Antibody Fv mutants against a dinitrogenase iron-molybdenum cofactor biosynthesis domain-containing protein from Eubacteriales

Target sequence: MRIAVPSHNGDIYKSCANSRQFMIFEVEDERVVSIEKRYSFIKKPEAVADLLYEYNVSVLICNDIGSRTRKAIRDHHIELIPGVIGEVNDAVIRYLSGERIGVPEYMYTCFNDEN

Starting Fv: VH: EVQLQESGPGLVKPGGSLSLSCAASGFTFSSYSMSWVRQTPERGLEWVAYILAKSGKTYAPSTVKGRFTVSRDNAKNTLYLQMNSLTSEDTAVYYCAASKNPFVDYFDYWGQGTLVTVSS VL: DIQMTQSPASLSASVGDRVTITCRASENVSLLLAWYQQKPGKSPKLLVYNADTLAEGVPSRFSGSGSGTDFSLTISSLQPEDFATYYCQHFGRNHVTFGSGTKLEIK

Predicted starting complex, target first:
């Protein structure tokens, strides 16, 4: 499976749709087998979901995510875990360990996708 | 404080067998994947075994596959390496190693190492 | 199998110098590269993981860079305690591979 996190200097970037970089973790059999940085030049917030889908991403861990981007992520059947802050590596470790992370209210919160 | 302590040094003749152990303390042993790494001046550092924390699946390079078996006893916080059919090429310092991140194979924690000598 | 080629095999430098050690992987290893320091008679110590992330407690004069096949470790201002052998390490699909090492002598 592949996990994407919008990132800046190793930290989770505050706005998913405005992130210029994603870290993508590939996980097989309880092990991280690849970590890549992918750059995004996407201007439409919802087009982020198409990009992640083409990278075979199945999980998105992020902080703020706007309604258009949330819908597009859900329509691609990508698991969404919003409202996560801190270091990218720590968030991925906590997710893989089975910890419940993120803030469920961010699935319904009105954030500006351009922020 | 995390500590890893390998069993004392071993001397064995070619074709023989030896079992190493590594006692762990200062962390929740059952949550960590564990490894054995050996070292010689000629070949440097060489990974020889890996055991996953949850599934208990094991991995080894072709140089030792079928001869070396890694196992763990989570109740005793102990990692083991069974080495069979030993040759002089297996003479090395053997380290026990672990990562803070159970999903990666880089090693934050190392034992002090134990010398295994295989000679006639 | 992935091969890790370190260079140089050894080097000498003075206190205060900037030194760079390189590691080349035989194929794309993404960011899955670590650097270790090993002093004589001691176990290896993790310095850098995921190519560019400093391990806890490692001085900021150390830095890692690279992705894919070409990686480097830089010490920006060499200190007397940095005399050691440095190893790169890749891990991935059922493999862990160390480089041959770089011996750094302070002179």

The site comprises target strand and loop residues Glu26 to Lys37, plus the helical Asn89, Ile93, Leu96 and Ser97. At the start, CDR-H2 meets target Asp29, Glu30 and Arg31, while CDR-H3 reaches Arg31, Val32 and the helix. CDR-L1 follows the strand from Val32 to Lys37, and CDR-L3 meets Glu26, Glu28, Arg31 and Val33.

Binder residues are labelled VH or VL and numbered sequentially along each chain; unlabelled residues are the target's. The template is the best design so far. Every structure and effect on binding here is computed, not measured.

Mutant 1. VL Phe91→Tyr adds a hydroxyl to a CDR-L3 ring that grazes Val32. The mutant scores above the starting design and becomes the template. The tyrosine has no lasting target contact, but nearby VL Arg93 gains a backbone hydrogen bond to Arg31 and loses its salt bridge with Glu28. The benefit is probably indirect, through the way the loop sits.

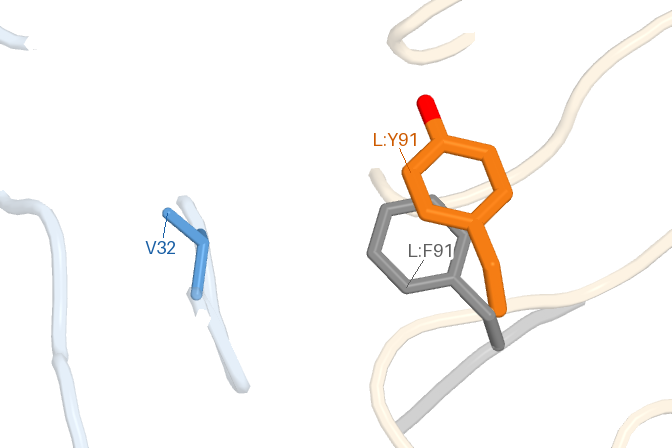
VL Phe91→Tyr beside Val32, with the old side chain gray, the new one orange and target residues blue. Each close-up shows one of several predicted models, with close polar atoms joined by dashes; some don't hold up in repeat predictions, and the text doesn't count them.

Mutant 2. VH Lys54→Gly removes the side chain of a CDR-H2 residue that rests against Glu30 and hydrogen-bonds to it through its backbone. By the score the two designs are about level, so the template stays. Glycine only brushes Glu30, which suggests that the lysine's packing contributes little.

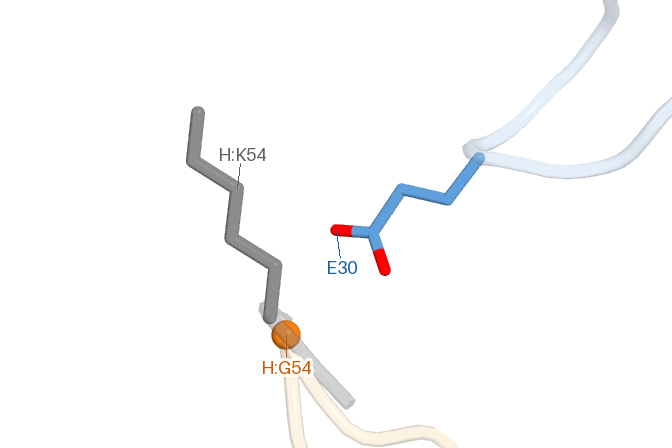
VH Lys54→Gly next to target Glu30.

Mutant 3. VL His95→Pro changes a CDR-L3 residue with no persistent target contact. By the model, this mutant is far less likely to bind, and it cannot be placed reliably on the target. Direct contacts do not explain the drop; proline may restrict the backbone enough to distort the loop carrying VL Arg93.

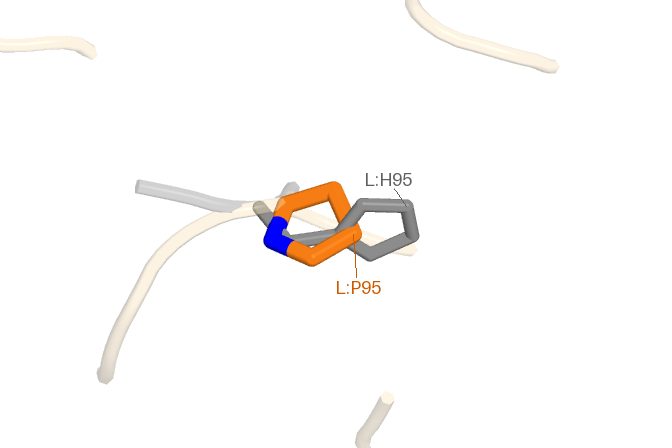
VL His95→Pro, laid onto the template's pose.

Mutant 4. VH Lys54→Arg keeps the positive charge of the residue lying against Glu30. It scores about even with the template and is not kept. The arginine leans on Ser97 instead. Together with the glycine result, this suggests that side-chain contact with Glu30 is dispensable here.

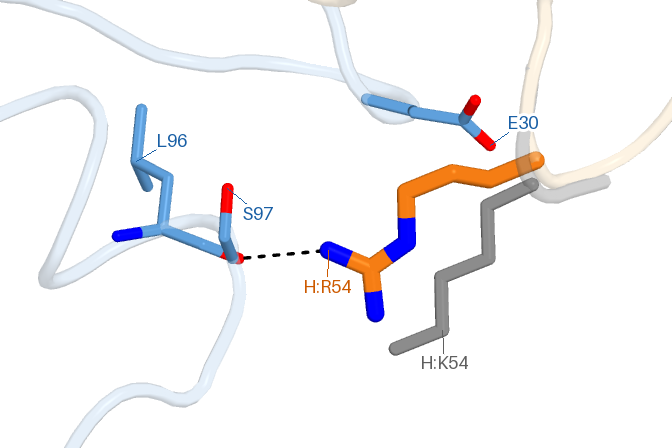
VH Lys54→Arg with target Glu30, Leu96 and Ser97.

Mutant 5. VH Leu52→Glu is paired with VL Gly92→Asp. The leucine, in CDR-H2, lies against Glu30 and Arg31; the glycine, in CDR-L3, skims Arg31, Val32 and Val33. The pair is greatly inferior by the score, and no dependable complex emerges. New carboxylates may be repelled by this acidic stretch of target, or aspartate may not fit where glycine does. The two effects cannot be separated.

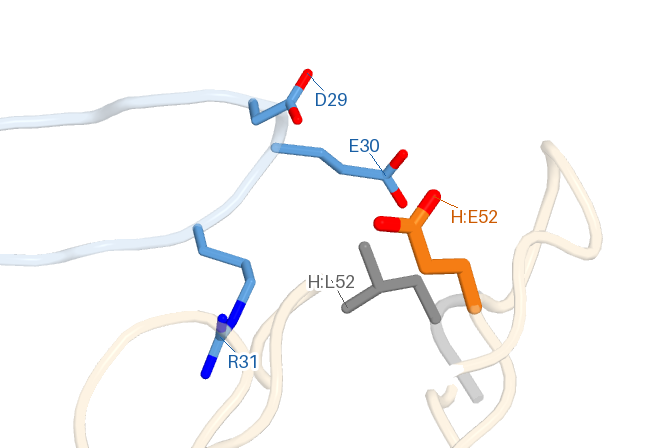
VH Leu52→Glu on the template's pose, near target Asp29, Glu30 and Arg31.

Mutant 6. VH Pro102→Gln replaces a CDR-H3 proline in marginal contact with Glu30. The result scores below the template. Glutamine makes a hydrogen bond to Ser97, while VL Arg93 loses its backbone bond to Arg31. Proline plausibly holds CDR-H3 in a useful shape, which the new polar contact does not make up for.

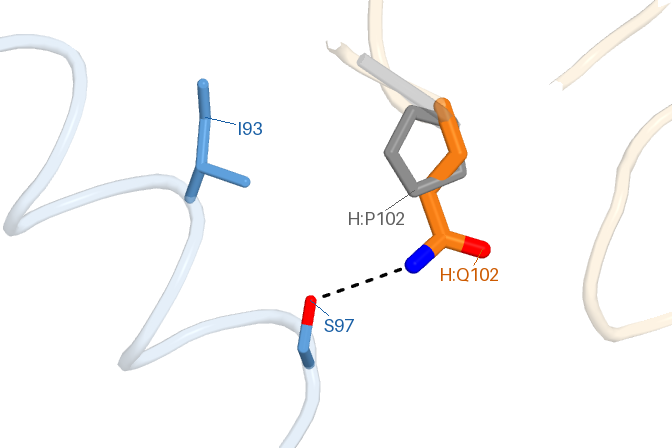
VH Pro102→Gln with target Ile93 and Ser97.

Mutant 7. VH Phe103→Leu and VH Asp105→Asn both fall in CDR-H3. The phenylalanine shares a main-chain hydrogen bond with Val32 and contacts Leu96 and Ser97; the aspartate forms a salt bridge with Arg31. The model finds this mutant less likely to bind. Leucine keeps the main-chain bond and touches Glu30, Val32, Ile93 and Leu96, but asparagine hardly reaches Arg31. VL Leu32 loses Val32 and Ser34, although VH Pro102 gains Ile93 and VL Leu31 gains Glu36. Leucine may fill the space beside the helix less well than a ring, but neither mutation is tested alone.

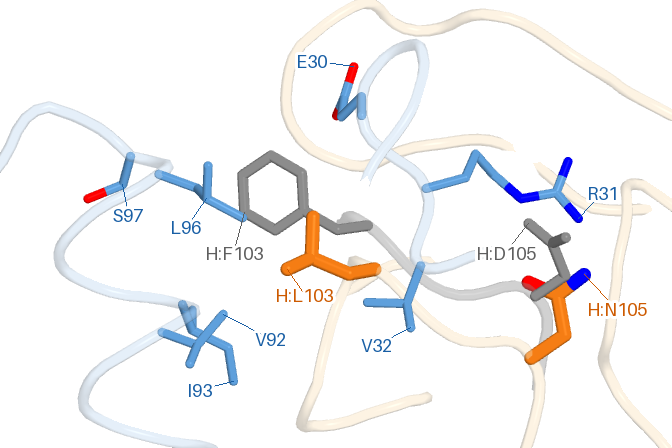
VH Phe103→Leu and VH Asp105→Asn among target Glu30, Arg31, Val32, Ile93, Leu96 and Ser97.

Mutant 8. VL Arg93→Trp alters a CDR-L3 residue that hydrogen-bonds to the main chain of Val33 and, through its own backbone, to Arg31. The score falls far below the template's, and the binding geometry is left uncertain. A bulky neutral indole probably suits the neighbourhood of Glu26 and Glu28 poorly compared with a flexible, positive hydrogen-bond donor.

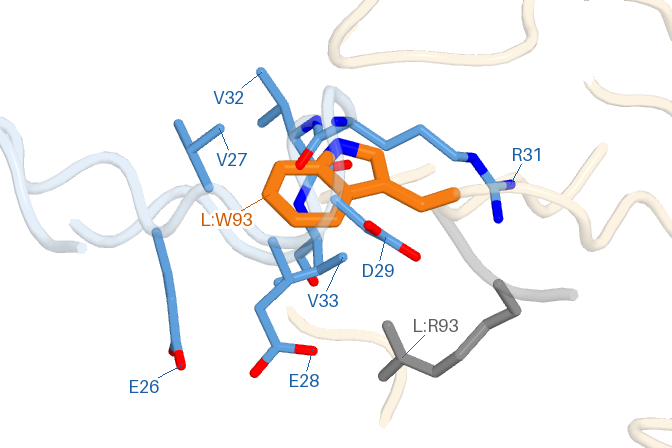
VL Arg93→Trp on the template's pose, near target Glu26, Glu28, Arg31 and Val33.

Mutant 9. VH Asn101→Tyr enlarges a CDR-H3 residue that sits against Ile93. Binding is much less likely, by the model, which settles on no trustworthy arrangement. One possible reason is that the space against the helix accepts a small amide but not an aromatic ring.

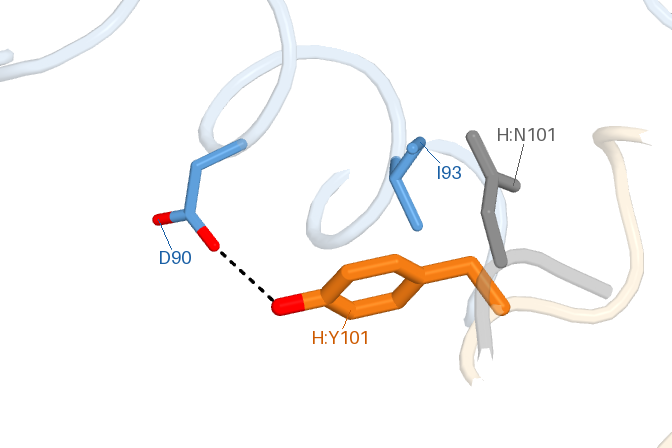
VH Asn101→Tyr beside target Asp90 and Ile93.

Mutant 10. VH Leu52→Phe puts a larger hydrophobic group at the CDR-H2 position that contacts Glu30 and Arg31. This mutant is far inferior by the score and has no well-defined placement. Hydrophobicity alone seems insufficient here; leucine's size and branched shape probably matter.

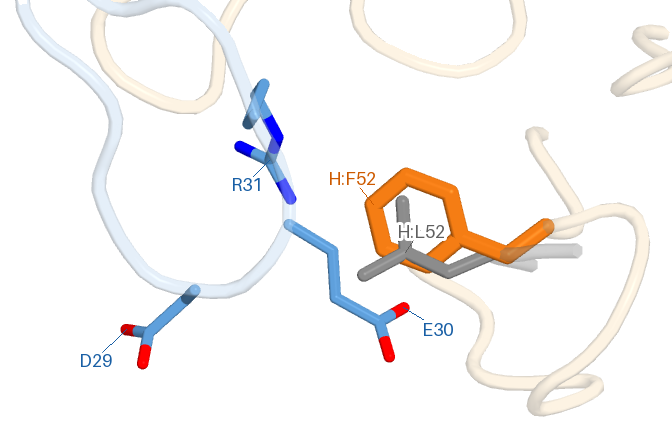
VH Leu52→Phe with target Asp29, Glu30 and Arg31.

Mutant 11. VH Tyr59→Trp and VH Asp105→Gln change two partners of Arg31: a CDR-H2 ring lying against it and the CDR-H3 carboxylate paired with its charge. The double mutant is superior by the score, and both mutations enter the template. Tryptophan keeps the contact with Arg31, glutamine touches it only lightly, and VL Asn94 now packs against it too. The broader ring may cover the arginine better, though the credit cannot be assigned to either mutation. In this combination the salt bridge appears unnecessary.

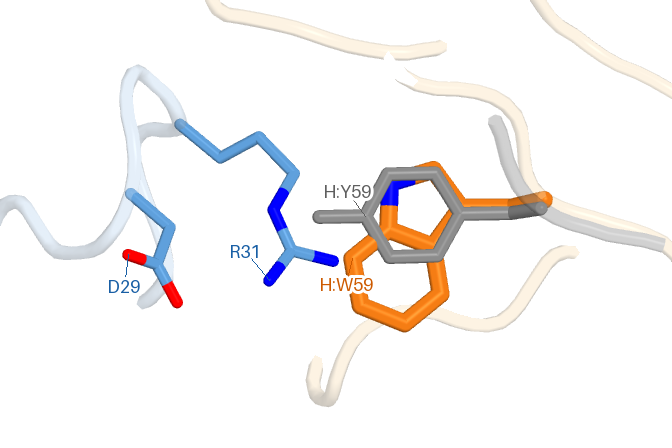
VH Tyr59→Trp beside target Asp29 and Arg31.

Mutant 12. VL Leu31→Asn changes a CDR-L1 residue that pairs backbone to backbone with Ile35 and lies along Ile35, Glu36 and Lys37. It scores far below the template, with no reliable docked structure. Asparagine could in principle keep the backbone bond, so the likelier cost is lost nonpolar packing along the strand.

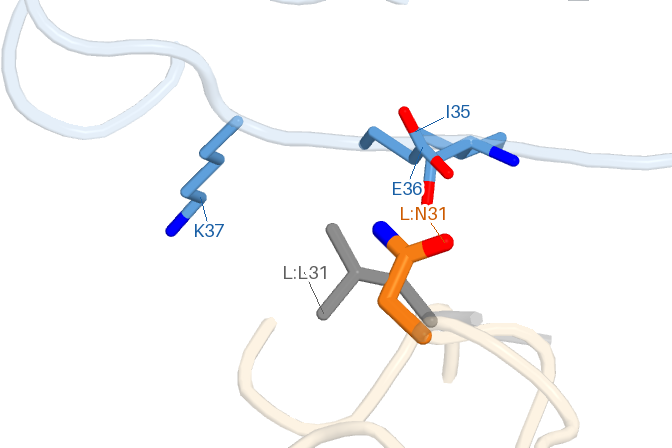
VL Leu31→Asn on the template's pose, with target Ile35, Glu36 and Lys37.

Mutant 13. VH Val104→Leu lengthens a CDR-H3 side chain that rests on Val32. By the model the mutant is more likely to bind, and it becomes the template. Leucine still contacts Val32. Elsewhere, VH Gln105 gains a hydrogen bond to Arg31, VH Trp59 reaches Asp29 and VL Ser30 packs against Ile35, while VL Leu32 leaves Val32 and VL Asn94 leaves Arg31. The longer side chain may fit Val32 better and let the surrounding loops resettle.

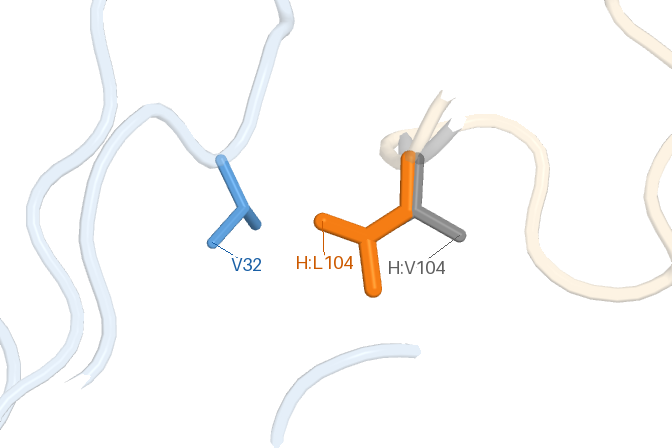
VH Val104→Leu against target Val32.

Mutant 14. VH Lys54→Glu accompanies VH Phe103→Leu. The lysine has its packing and backbone bond with Glu30; the phenylalanine now contacts Glu30, Ile93 and Leu96 and bonds to the Val32 main chain. The combination is inferior by the score. Glutamate holds no target contact, and leucine keeps the packing but not the main-chain bond. The Fv shifts: VH Pro102 and VH Leu104 gain helix contacts, while VH Tyr50 loses Arg31 and VH Leu52 loses Glu30. Repulsion from Glu30 could set glutamate apart from the tolerated glycine and arginine, but the missing ring, shared with mutant 7, may equally be responsible.

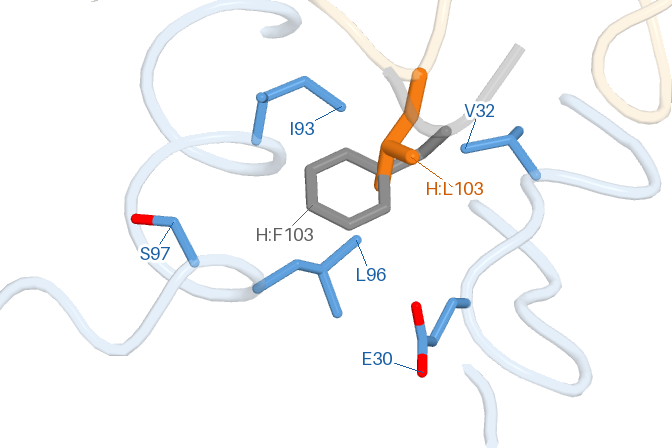
VH Phe103→Leu among target Glu30, Val32, Ile93, Leu96 and Ser97.

Mutant 15. VH Leu52→Arg and VH Phe103→Ala replace the leucine on Glu30 and Arg31 and the ring between Glu30, Ile93 and Leu96. The mutant scores far below the template. Arginine finds no stable partner despite the nearby acids, and alanine only grazes Glu30, Val32 and Ile93. The Fv shifts again, with VH Pro102 and VH Leu104 moving onto the helix, VH Tyr50 losing Arg31 and VH Lys54 losing its bond to Glu30. Removing two fitted hydrophobic side chains probably unseats CDR-H2, though their separate shares are unknown.

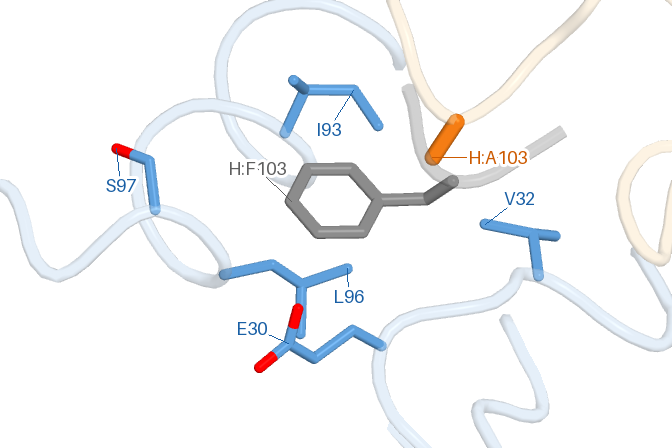
VH Phe103→Ala among target Glu30, Val32, Ile93, Leu96 and Ser97.

The best design is mutant 13, carrying VL Phe91→Tyr, VH Tyr59→Trp, VH Val104→Leu and VH Asp105→Gln. It scores far above the starting Fv, and its interface is predicted with confidence.

Final Fv: VH: EVQLQESGPGLVKPGGSLSLSCAASGFTFSSYSMSWVRQTPERGLEWVAYILAKSGKTWAPSTVKGRFTVSRDNAKNTLYLQMNSLTSEDTAVYYCAASKNPFLQYFDYWGQGTLVTVSS VL: DIQMTQSPASLSASVGDRVTITCRASENVSLLLAWYQQKPGKSPKLLVYNADTLAEGVPSRFSGSGSGTDFSLTISSLQPEDFATYYCQHYGRNHVTFGSGTKLEIK

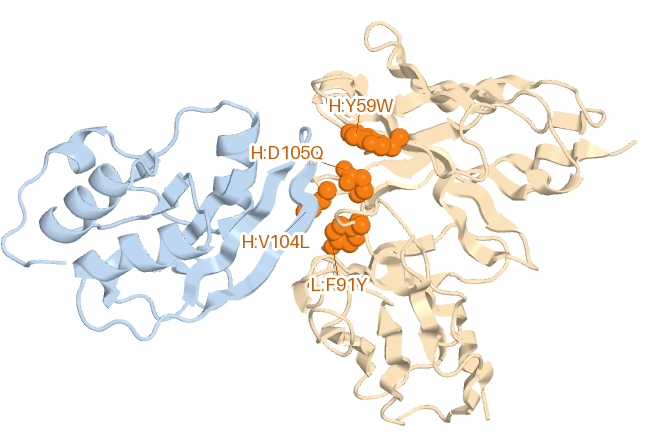
The final complex, with the target pale blue, the binder pale orange and side chains that differ from the start as orange spheres.

The predictions favor a binder that hydrogen-bonds to the target's strand backbone, with VH Phe103 on Val32, VL Arg93 on Val33 and VL Leu31 on Ile35, and surrounds those bonds with fitted nonpolar side chains. That means leucine at VH 52, VH 104 and VL 31, and probably an aromatic ring at VH 103 against Ile93 and Leu96. Around Arg31, the preferred set is the rings of VH Tyr50 and VH Trp59 with the neutral amide of VH Gln105. Charges pair up nearby: VL Arg93 with Glu26 and Glu28, and, though untested by mutation, VH Lys57 with Asp29 and VL Asp52 with Lys37. Tyrosine is favored at VL 91 without a direct contact, and VH 54 accepts lysine, arginine or glycine.

The same predictions argue against phenylalanine at VH 52, tyrosine at VH 101, tryptophan at VL 93 and asparagine at VL 31. They also favor keeping proline at VH 102 and keeping it out of VL 95. New charges at VH 52 and new acids facing the target's acidic loop look unfavorable too, though that evidence comes only from double mutants.